# Substitutions in a nanobody against a YlxR domain-containing protein

The target is a YlxR domain-containing protein from *Curtobacterium*.

Target sequence: MVVPVRTCIGSRRRAPRSSLLRVVALSDGRVVADPKAVMPGRGAWLTPTVEAYELAVKRRAFRRALRLDREPDTSAVLDHLHGLAAEQSGGHQDTTEQAERLMDN

Starting nanobody, numbered sequentially: EVQLVESGGGLVQPGGSLTLSCAASGFTFSNYIMAWYRQAPGKKRELVAGIFRQGTTYYMDSVKGRFTISRDNAKNSVYLQMNSLRAEDTAVYYCAALGDKGGTLVYYWGQGTLVTVSS

A model of the two together, with the target as the first chain:
């Protein structure tokens, strides 16, 4: 059985495609997360960690891998990572309680 | 114990300015991306601004040119300078930290500070 493998644009390490986040450039210059890998267009693959994301930004890897004319806005990718961390909710945070505090103010 | 404590929120008129502060403790601050999120009642929270561990910044489109994020690793603090405030900026603003621990994403989230922009 052959497991699809891709190279993370941030860490430059190979990993199973299922462990990587696909990212895609929109026509307006934004890069967005494509977690189901279904969006049309050129994509790139990123390990969903802070380290890999920051390396990709530092190395201008989003621009290069997605063949863009200028440095893209990658904030939607960071927001996606934050959302993944919030869903994991293991041992450090209670996001439900924080939302309830918002409503009580 | 991890704490993120926001301050500086309040009532301000449209066109006014506020500076938000967030003091962090209980984790190695310099190893985390810091960000400000906001959430208005009945709406999804949204990423407002972020600052990388090495100081590179990013902003949502609607706040570019009006808001400035900064960090001071020596004081374990992150700031949001908000200028030219609009009614749509009204929300609870949250300081957030995002990092890696053991190959897993970790985040911390403050209790929030209310910003109300109203005439």
């Amino acid at each position: 059985m052959v497991v699809p493998v891709r190279t993370c644009i941030g860490s430059r390490r190979r990993a199973p495609r299922s462990s990587l986040l696909r990212v895609v450039a929109l026509s307006d210059g934004r890069v967005v997360a494509d977690p189901k890998a279904v969006m049309p267009g050129r994509g790139a693959w990123l390990t969903p960690t802070v380290e890999a994301y920051e390396l990709a930004v530092k190395r201008r890897a989003f621009r290069r891998a997605l063949r863009l004319d200028r440095e893209p806005d990658t904030s939607a990718v960071l927001d996606h990572l934050h959302g993944l961390a919030a869903e994991q909710s293991g041992g450090h945070q209670d996001t439900t309680e924080q939302a309830e505090r918002l409503m009580d103010n | 114990e991890v704490q993120l404590v926001e301050s500086g929120g309040g009532l301000v008129q449209p066109g006014g300015s506020l500076t938000l502060s967030c003091a962090a403790s209980g984790f190695t601050f310099s190893n985390y991306i810091m960000a400000w999120y906001r959430q208005a009642p009945g709406k999804k929270r949204e990423l407002v601004a972020g600052i990388f561990r090495q100081g590179t910044t990013y902003y949502m489109d609607s706040v570019k040119g009006r808001f400035t994020i900064s960090r001071d690793n020596a004081k374990n603090s992150v700031y949001l300078q908000m200028n030219s405030l609009r009614a749509e900026d009204t929300a609870v603003y949250y300081c957030a930290a995002l990092g890696d621990k053991g190959g897993t994403l970790v985040y911390y989230w403050g209790q929030g500070t209310l910003v109300t922009v109203s005439s």

Every structure and statement about binding here comes from computation, and none from experiment.

## Gly99Ile/Lys101Ser

With Gly99Ile/Lys101Ser in CDR3, predicted affinity falls far below that of the starting design, the initial reference. Binder Gly99 only grazes target Val50, and binder Lys101 has no lasting partner, yet the candidate cannot be placed reliably. The loop may need glycine's small size or backbone freedom, although the two effects are not separated.

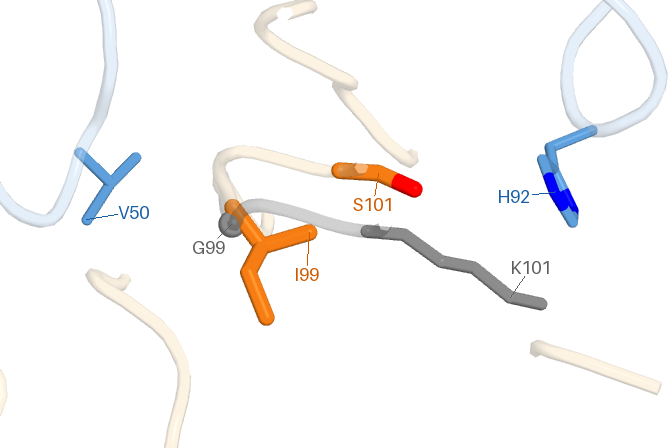
Gly99Ile/Lys101Ser is overlaid on the reference pose near target Val50 and His92, with old side chains gray, new ones orange and target residues blue. Only one of the repeated predictions is pictured each time, with dashes for its possible hydrogen bonds; some don't hold up in repeat predictions, and the text doesn't count them.

## Gly99Ser/Tyr107Gln

The CDR3 pair Gly99Ser/Tyr107Gln is expected to hurt badly. In the reference, binder Tyr107 lies against target His82, Ala85, Ala86 and Gln93, whereas the candidate has no dependable binding mode. Exchanging that ring for a polar amide, adding a side chain at position 99, or both could be responsible.

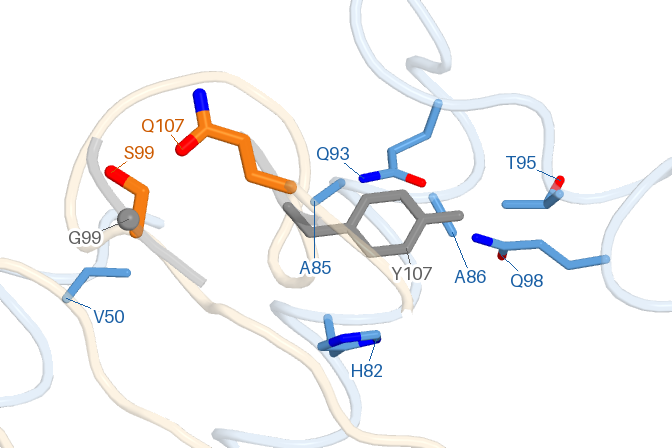
Gly99Ser/Tyr107Gln is superimposed on the reference pose beside target Val50, His82, Ala85, Ala86 and Gln93.

## Phe52Leu/Asp100Phe

Phe52Leu/Asp100Phe greatly reduces predicted binding. Phe52 in CDR2 covers target Tyr53, Glu54 and Val57, while Asp100 in CDR3 hydrogen-bonds to the backbone of target Val50 and Glu51. A phenyl ring cannot make those bonds, which may explain why no convincing complex emerges, but neither substitution is isolated.

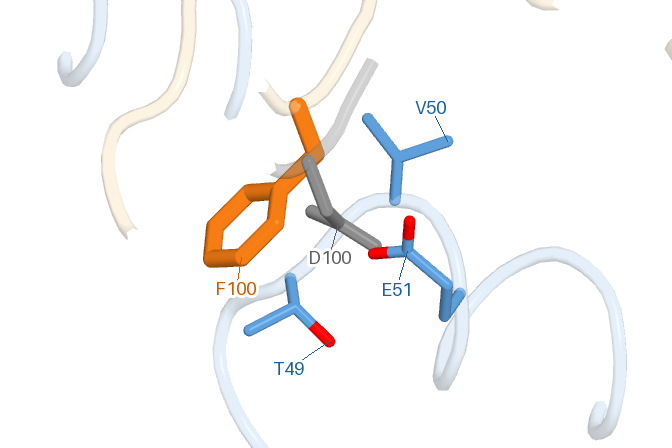
Asp100Phe is shown with target Thr49, Val50 and Glu51.

## Leu105Thr

Leu105Thr is expected to give a much weaker binder. The CDR3 leucine rests on a largely nonpolar patch of target Thr49, Leu81, Leu84 and Ala85. With threonine the placement becomes uncertain, plausibly because a short, partly polar side chain covers this patch poorly.

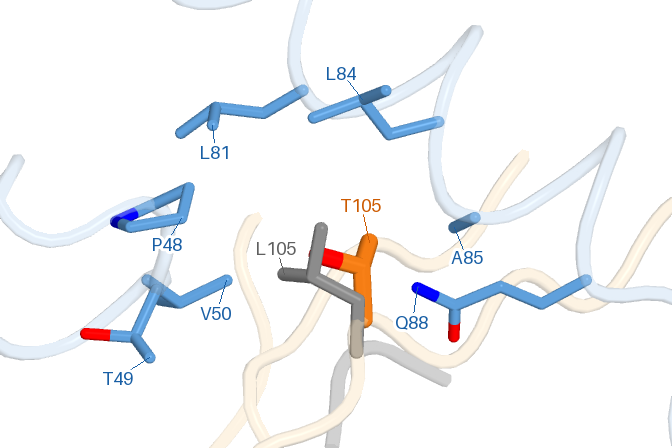
Leu105Thr is laid onto the reference pose among target Thr49, Leu81, Leu84 and Ala85.

## Arg53Leu/Tyr58Ile

With Arg53Leu/Tyr58Ile in CDR2, predicted affinity falls. Binder Leu53 keeps the backbone hydrogen bond to target Glu54 but gives up arginine's salt bridge and packing there. Binder Ile58 touches target Ser75 and Leu78, as tyrosine did. The missing charge pair is a likely cause, though binder Ile33 and Leu105 also lose some packing.

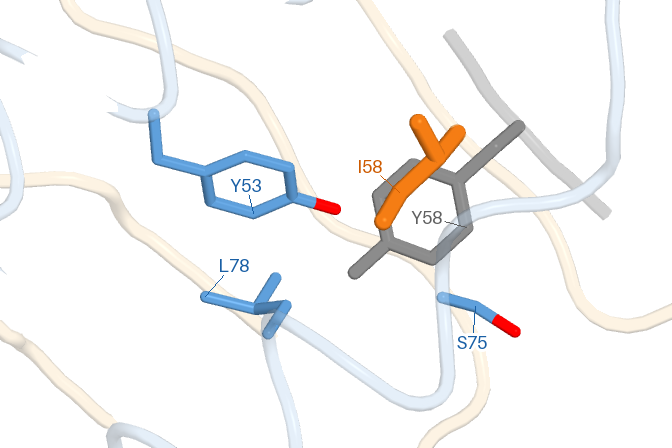
Tyr58Ile appears beside target Tyr53, Ser75 and Leu78.

## Asp100Thr

Asp100Thr makes the nanobody far less likely to bind, by the model. Threonine removes a negative charge close to target Glu51, but leaves no well-defined complex. Aspartate's hydrogen bonds to the target backbone appear to be worth more than any repulsion costs.

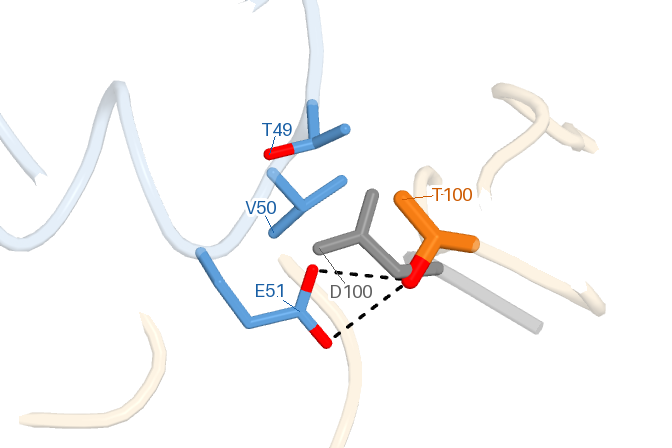
Target Thr49, Val50 and Glu51 are drawn around Asp100Thr.

## Ile33Trp

Predicted binding is sharply reduced by Ile33Trp in CDR1. Isoleucine sits against target Val50 and Glu54, and the tryptophan candidate finds no settled orientation. The indole is probably too bulky for this space.

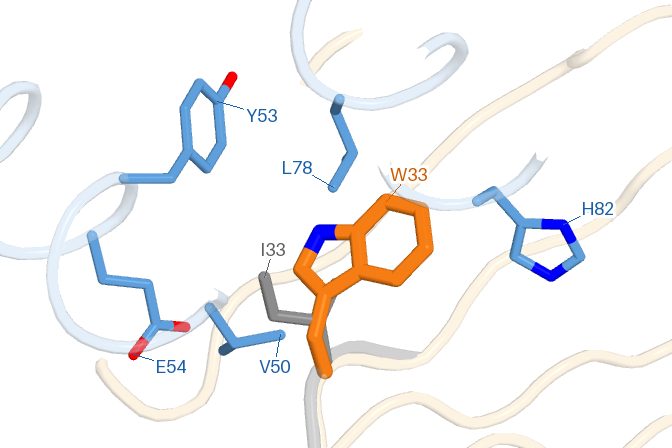
Ile33Trp is overlaid on the reference pose with target Val50, Tyr53, Glu54 and Leu78.

## Arg53His

Arg53His is expected to hurt greatly. Histidine is shorter than arginine and mostly uncharged, so it is unlikely to preserve the salt bridge to target Glu54, and the model cannot position this candidate with confidence. The contacts do not explain why it fares worse than the pair containing Arg53Leu.

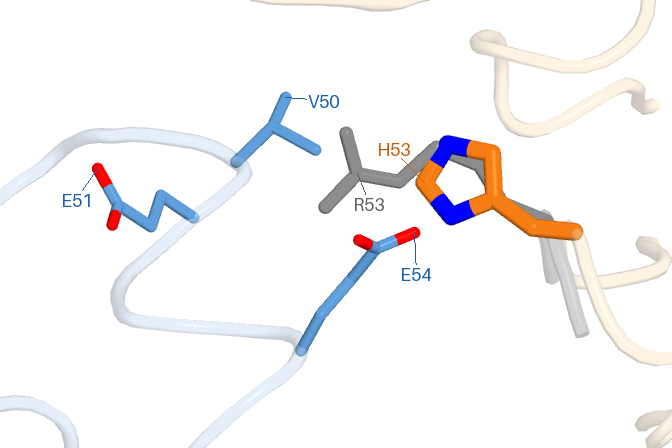
Arg53His is shown with target Val50, Glu51 and Glu54.

## Leu105His

Predicted affinity falls steeply with Leu105His. No reliable interface replaces leucine's contacts around target Leu81, Leu84 and Ala85. Together with the threonine result, this suggests that the patch suits an aliphatic side chain of leucine's shape.

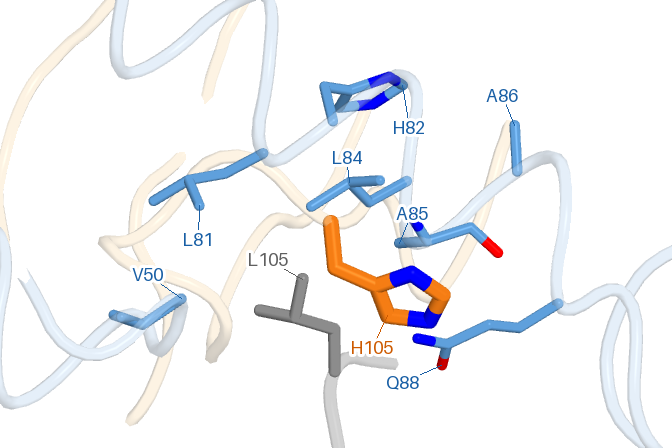
Leu105His is superimposed on the reference pose near target Leu81, Leu84 and Ala85.

## Tyr107Ser

Tyr107Ser improves predicted binding, and this candidate becomes the reference. Serine gives up the ring's contacts with target Ala85, Ala86 and Gln93, but stays against target His82 and adds a hydrogen bond to it. Elsewhere, binder Arg53 reaches target Val50 and binder Thr104 meets target Gln88, while binder Asp100 loses both its hydrogen bond and its close charge contact with target Glu51. Removing the large ring may let CDR3 settle more comfortably.

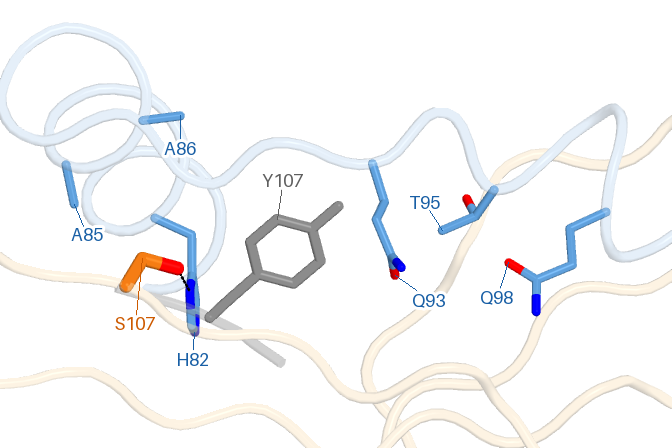
Tyr107Ser appears with target His82, Ala85, Ala86 and Gln93.

## Gly99Lys

The Gly99Lys candidate is expected to be a much weaker binder than the new reference. It has no trustworthy docked arrangement, which glycine's marginal contact with target Val50 does not explain. Because the substitution stands alone, it strengthens the inference that the loop has little tolerance for a side chain here.

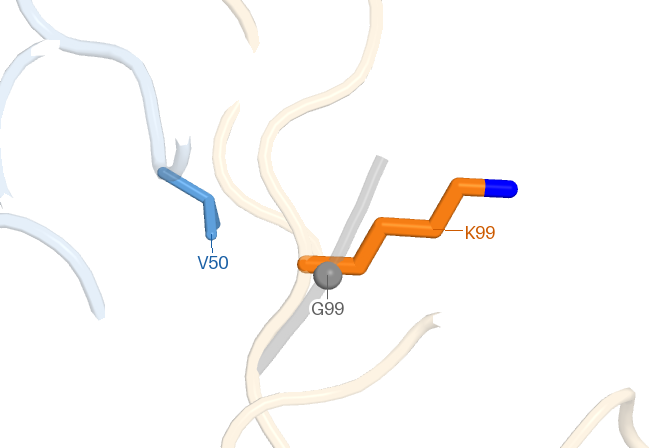
Gly99Lys is laid onto the reference pose beside target Val50.

## Ser107Leu

Predicted affinity rises with Ser107Leu, which is carried forward. Leucine forfeits serine's hydrogen bond but spans target His82, Ala85 and Ala86 along a helix. Binder Tyr37 and Tyr58 gain hydrogen bonds to target His82 and Ser75, respectively, although binder Trp109 leaves that histidine and binder Asp61 approaches the like-charged target Asp73. Leucine seems to cover the small nonpolar alanines without tyrosine's bulk.

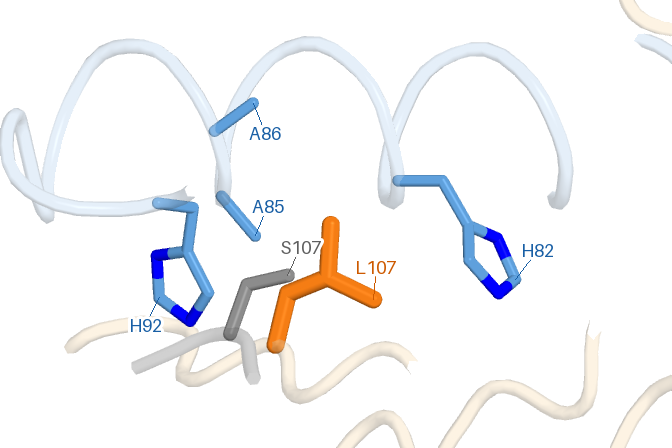
Ser107Leu is shown against target His82, Ala85 and Ala86.

## Asp100Asn

Asp100Asn greatly reduces predicted binding. In the current reference, aspartate touches target Thr49 and Val50 and hydrogen-bonds to the backbone of target Val50 and Glu51. Asparagine keeps the valine packing and bonds to the glutamate, but lacks the backbone bonds and the threonine contact. Since the two side chains are similar in size, the carboxylate itself probably matters as an acceptor for backbone NH groups.

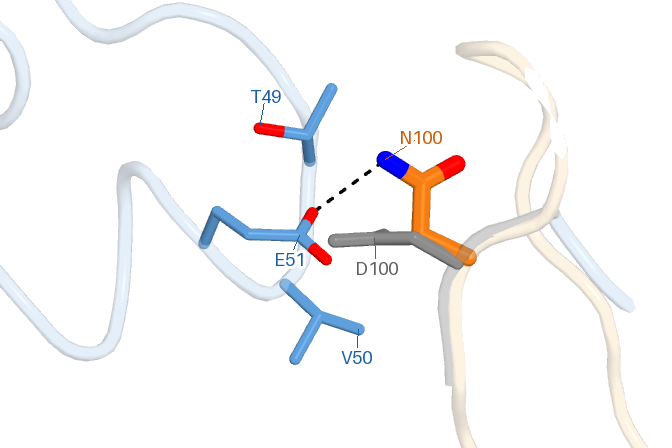
Asp100Asn is drawn with target Thr49, Val50 and Glu51.

## Leu105Phe

With Leu105Phe, the model finds the nanobody far less likely to bind. Leucine now contacts target Pro48, Thr49, Leu81 and Ala85, and its backbone hydrogen-bonds to target Gln88. Phenylalanine leaves the binding geometry unresolved, suggesting that shape matters here as well as hydrophobicity.

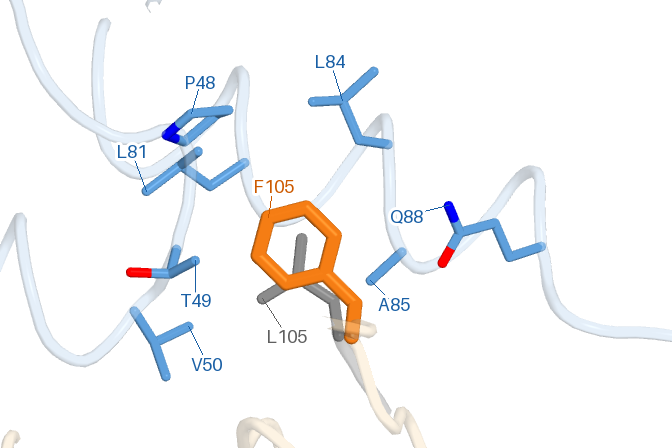
Leu105Phe appears among target Pro48, Thr49, Leu81, Ala85 and Gln88.

## Leu105Phe/Tyr108Phe

Predicted affinity drops heavily for Leu105Phe/Tyr108Phe. Binder Phe105 retains leucine's contacts and adds target Leu84, while CDR3 position 108 loses only a faint touch on target His92. However, binder Asp100 loses its bond to the backbone of target Glu51, and binder Leu107 comes away from target His82. The ring at position 105 may fit only at its neighbors' expense.

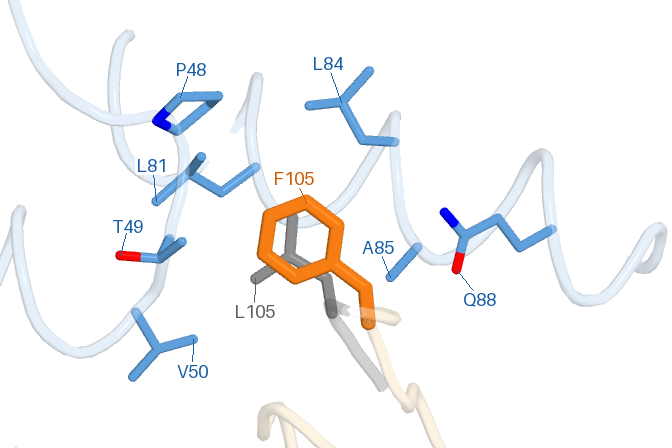
Leu105Phe is shown with target Pro48, Thr49, Leu81, Leu84 and Ala85.

## Phe52Leu/Tyr58His

Phe52Leu/Tyr58His is expected to give a stronger binder, and both CDR2 substitutions enter the reference. Binder Leu52 covers target Tyr53, Glu54 and Val57, as phenylalanine did. Binder His58 stays against target Ser75, but hydrogen-bonds to target Tyr53 instead of that serine. Binder Ile33 gains packing against target Tyr53 and Leu78.

The smaller side chains may allow a closer fit, though neither can be credited alone. Leucine's acceptance here also points toward Asp100Phe as the problem in the earlier pairing.

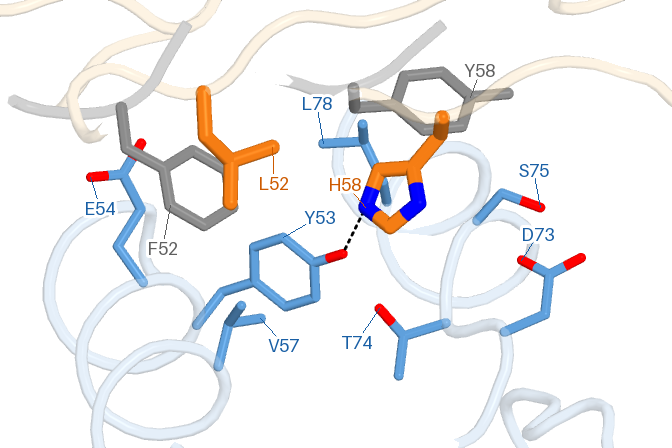
Phe52Leu/Tyr58His is drawn with target Tyr53, Glu54, Val57 and Ser75.

## Gly99Phe/Leu107Asp

Gly99Phe/Leu107Asp is expected to hurt severely. The candidate yields no credible complex, and either substitution could account for that. One replaces the apparently sensitive glycine with a ring, and the other puts a charge where leucine covered target His82, Ala85 and Ala86.

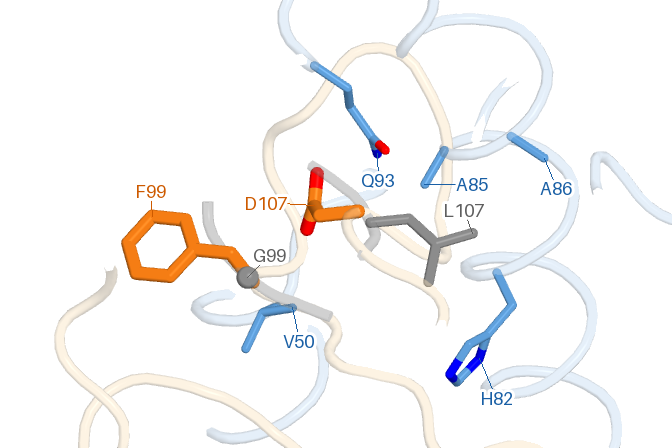
Gly99Phe/Leu107Asp is overlaid on the reference pose near target Val50, His82, Ala85 and Ala86.

## Leu52Trp

Predicted binding is much reduced by Leu52Trp. Tryptophan hydrogen-bonds to target Tyr53 and reaches target Leu78, but loses target Val57. Meanwhile, binder His58 loses its own bond to that tyrosine, and binder Arg53 leaves target Val50. The large ring appears to disturb the surrounding CDR2 contacts.

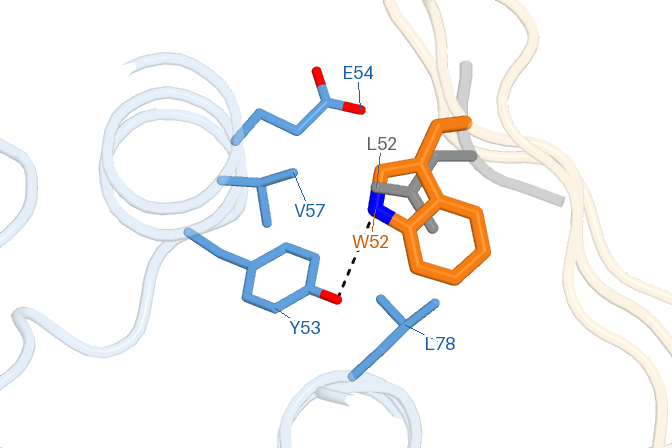
Leu52Trp is shown with target Tyr53, Glu54, Val57 and Leu78.

## Leu52Tyr/Gln54His

With Leu52Tyr/Gln54His, predicted affinity falls. Binder Tyr52 keeps leucine's contacts, adds target Leu78 and hydrogen-bonds to target Tyr53. Binder His54 replaces glutamine's bond to the backbone of target Glu54 with one to its side chain, and rests against that residue and target Lys58. As with tryptophan, binder His58 loses its bond to target Tyr53, so competition for this partner may contribute, although Gln54His is not tested separately.

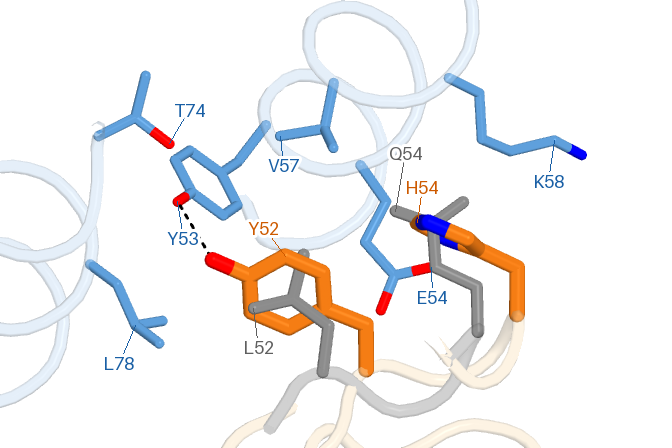
Leu52Tyr/Gln54His appears with target Tyr53, Glu54, Val57, Lys58 and Leu78.

## The resulting design

The best candidate carries Phe52Leu/Tyr58His/Tyr107Leu relative to the start. Its predicted affinity is far higher, and its interface is modelled with confidence.

Final sequence: EVQLVESGGGLVQPGGSLTLSCAASGFTFSNYIMAWYRQAPGKKRELVAGILRQGTTHYMDSVKGRFTISRDNAKNSVYLQMNSLRAEDTAVYYCAALGDKGGTLVLYWGQGTLVTVSS

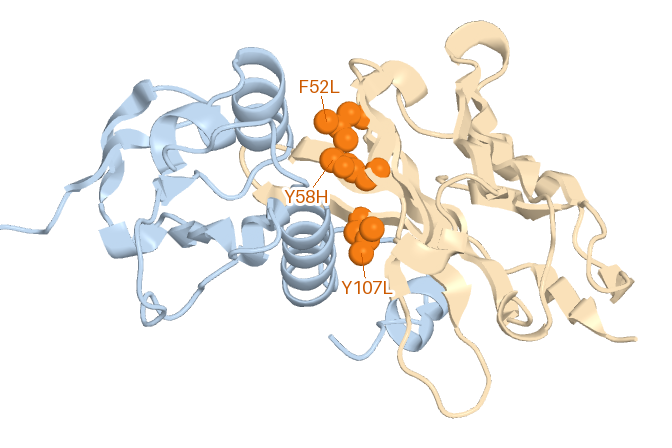
The whole complex shows the target in pale blue and the binder in pale orange, with side chains that differ from the start as orange spheres.

## What this target wants from a binder

In CDR3, the predictions favor medium-sized aliphatic side chains against the target helix bearing Leu81, His82 and Ala85. Leucine is the best residue tried at both 105 and 107, and binder Leu98 lies on the same helix. They also favor glycine at binder position 99 and aspartate at 100, whose carboxylate engages the target backbone despite a nearby glutamate.

Around target Tyr53, Glu54 and Val57, the favored binder combines compact hydrophobic residues, Ile33 and Leu52, with a salt bridge from Arg53 and a hydrogen bond from His58. The benefit of Leu52 and His58 over the starting residues is shown only as a pair. Framework Tyr37 adds hydrogen bonds to target Asp79 and His82, though its importance is untested.

The predictions argue against large rings at binder positions 33, 52 and 105, polar residues at 105, and replacing Arg53, Gly99 or Asp100. They favor side chains that fit while preserving their neighbors' contacts, even when a larger residue would touch more of the target.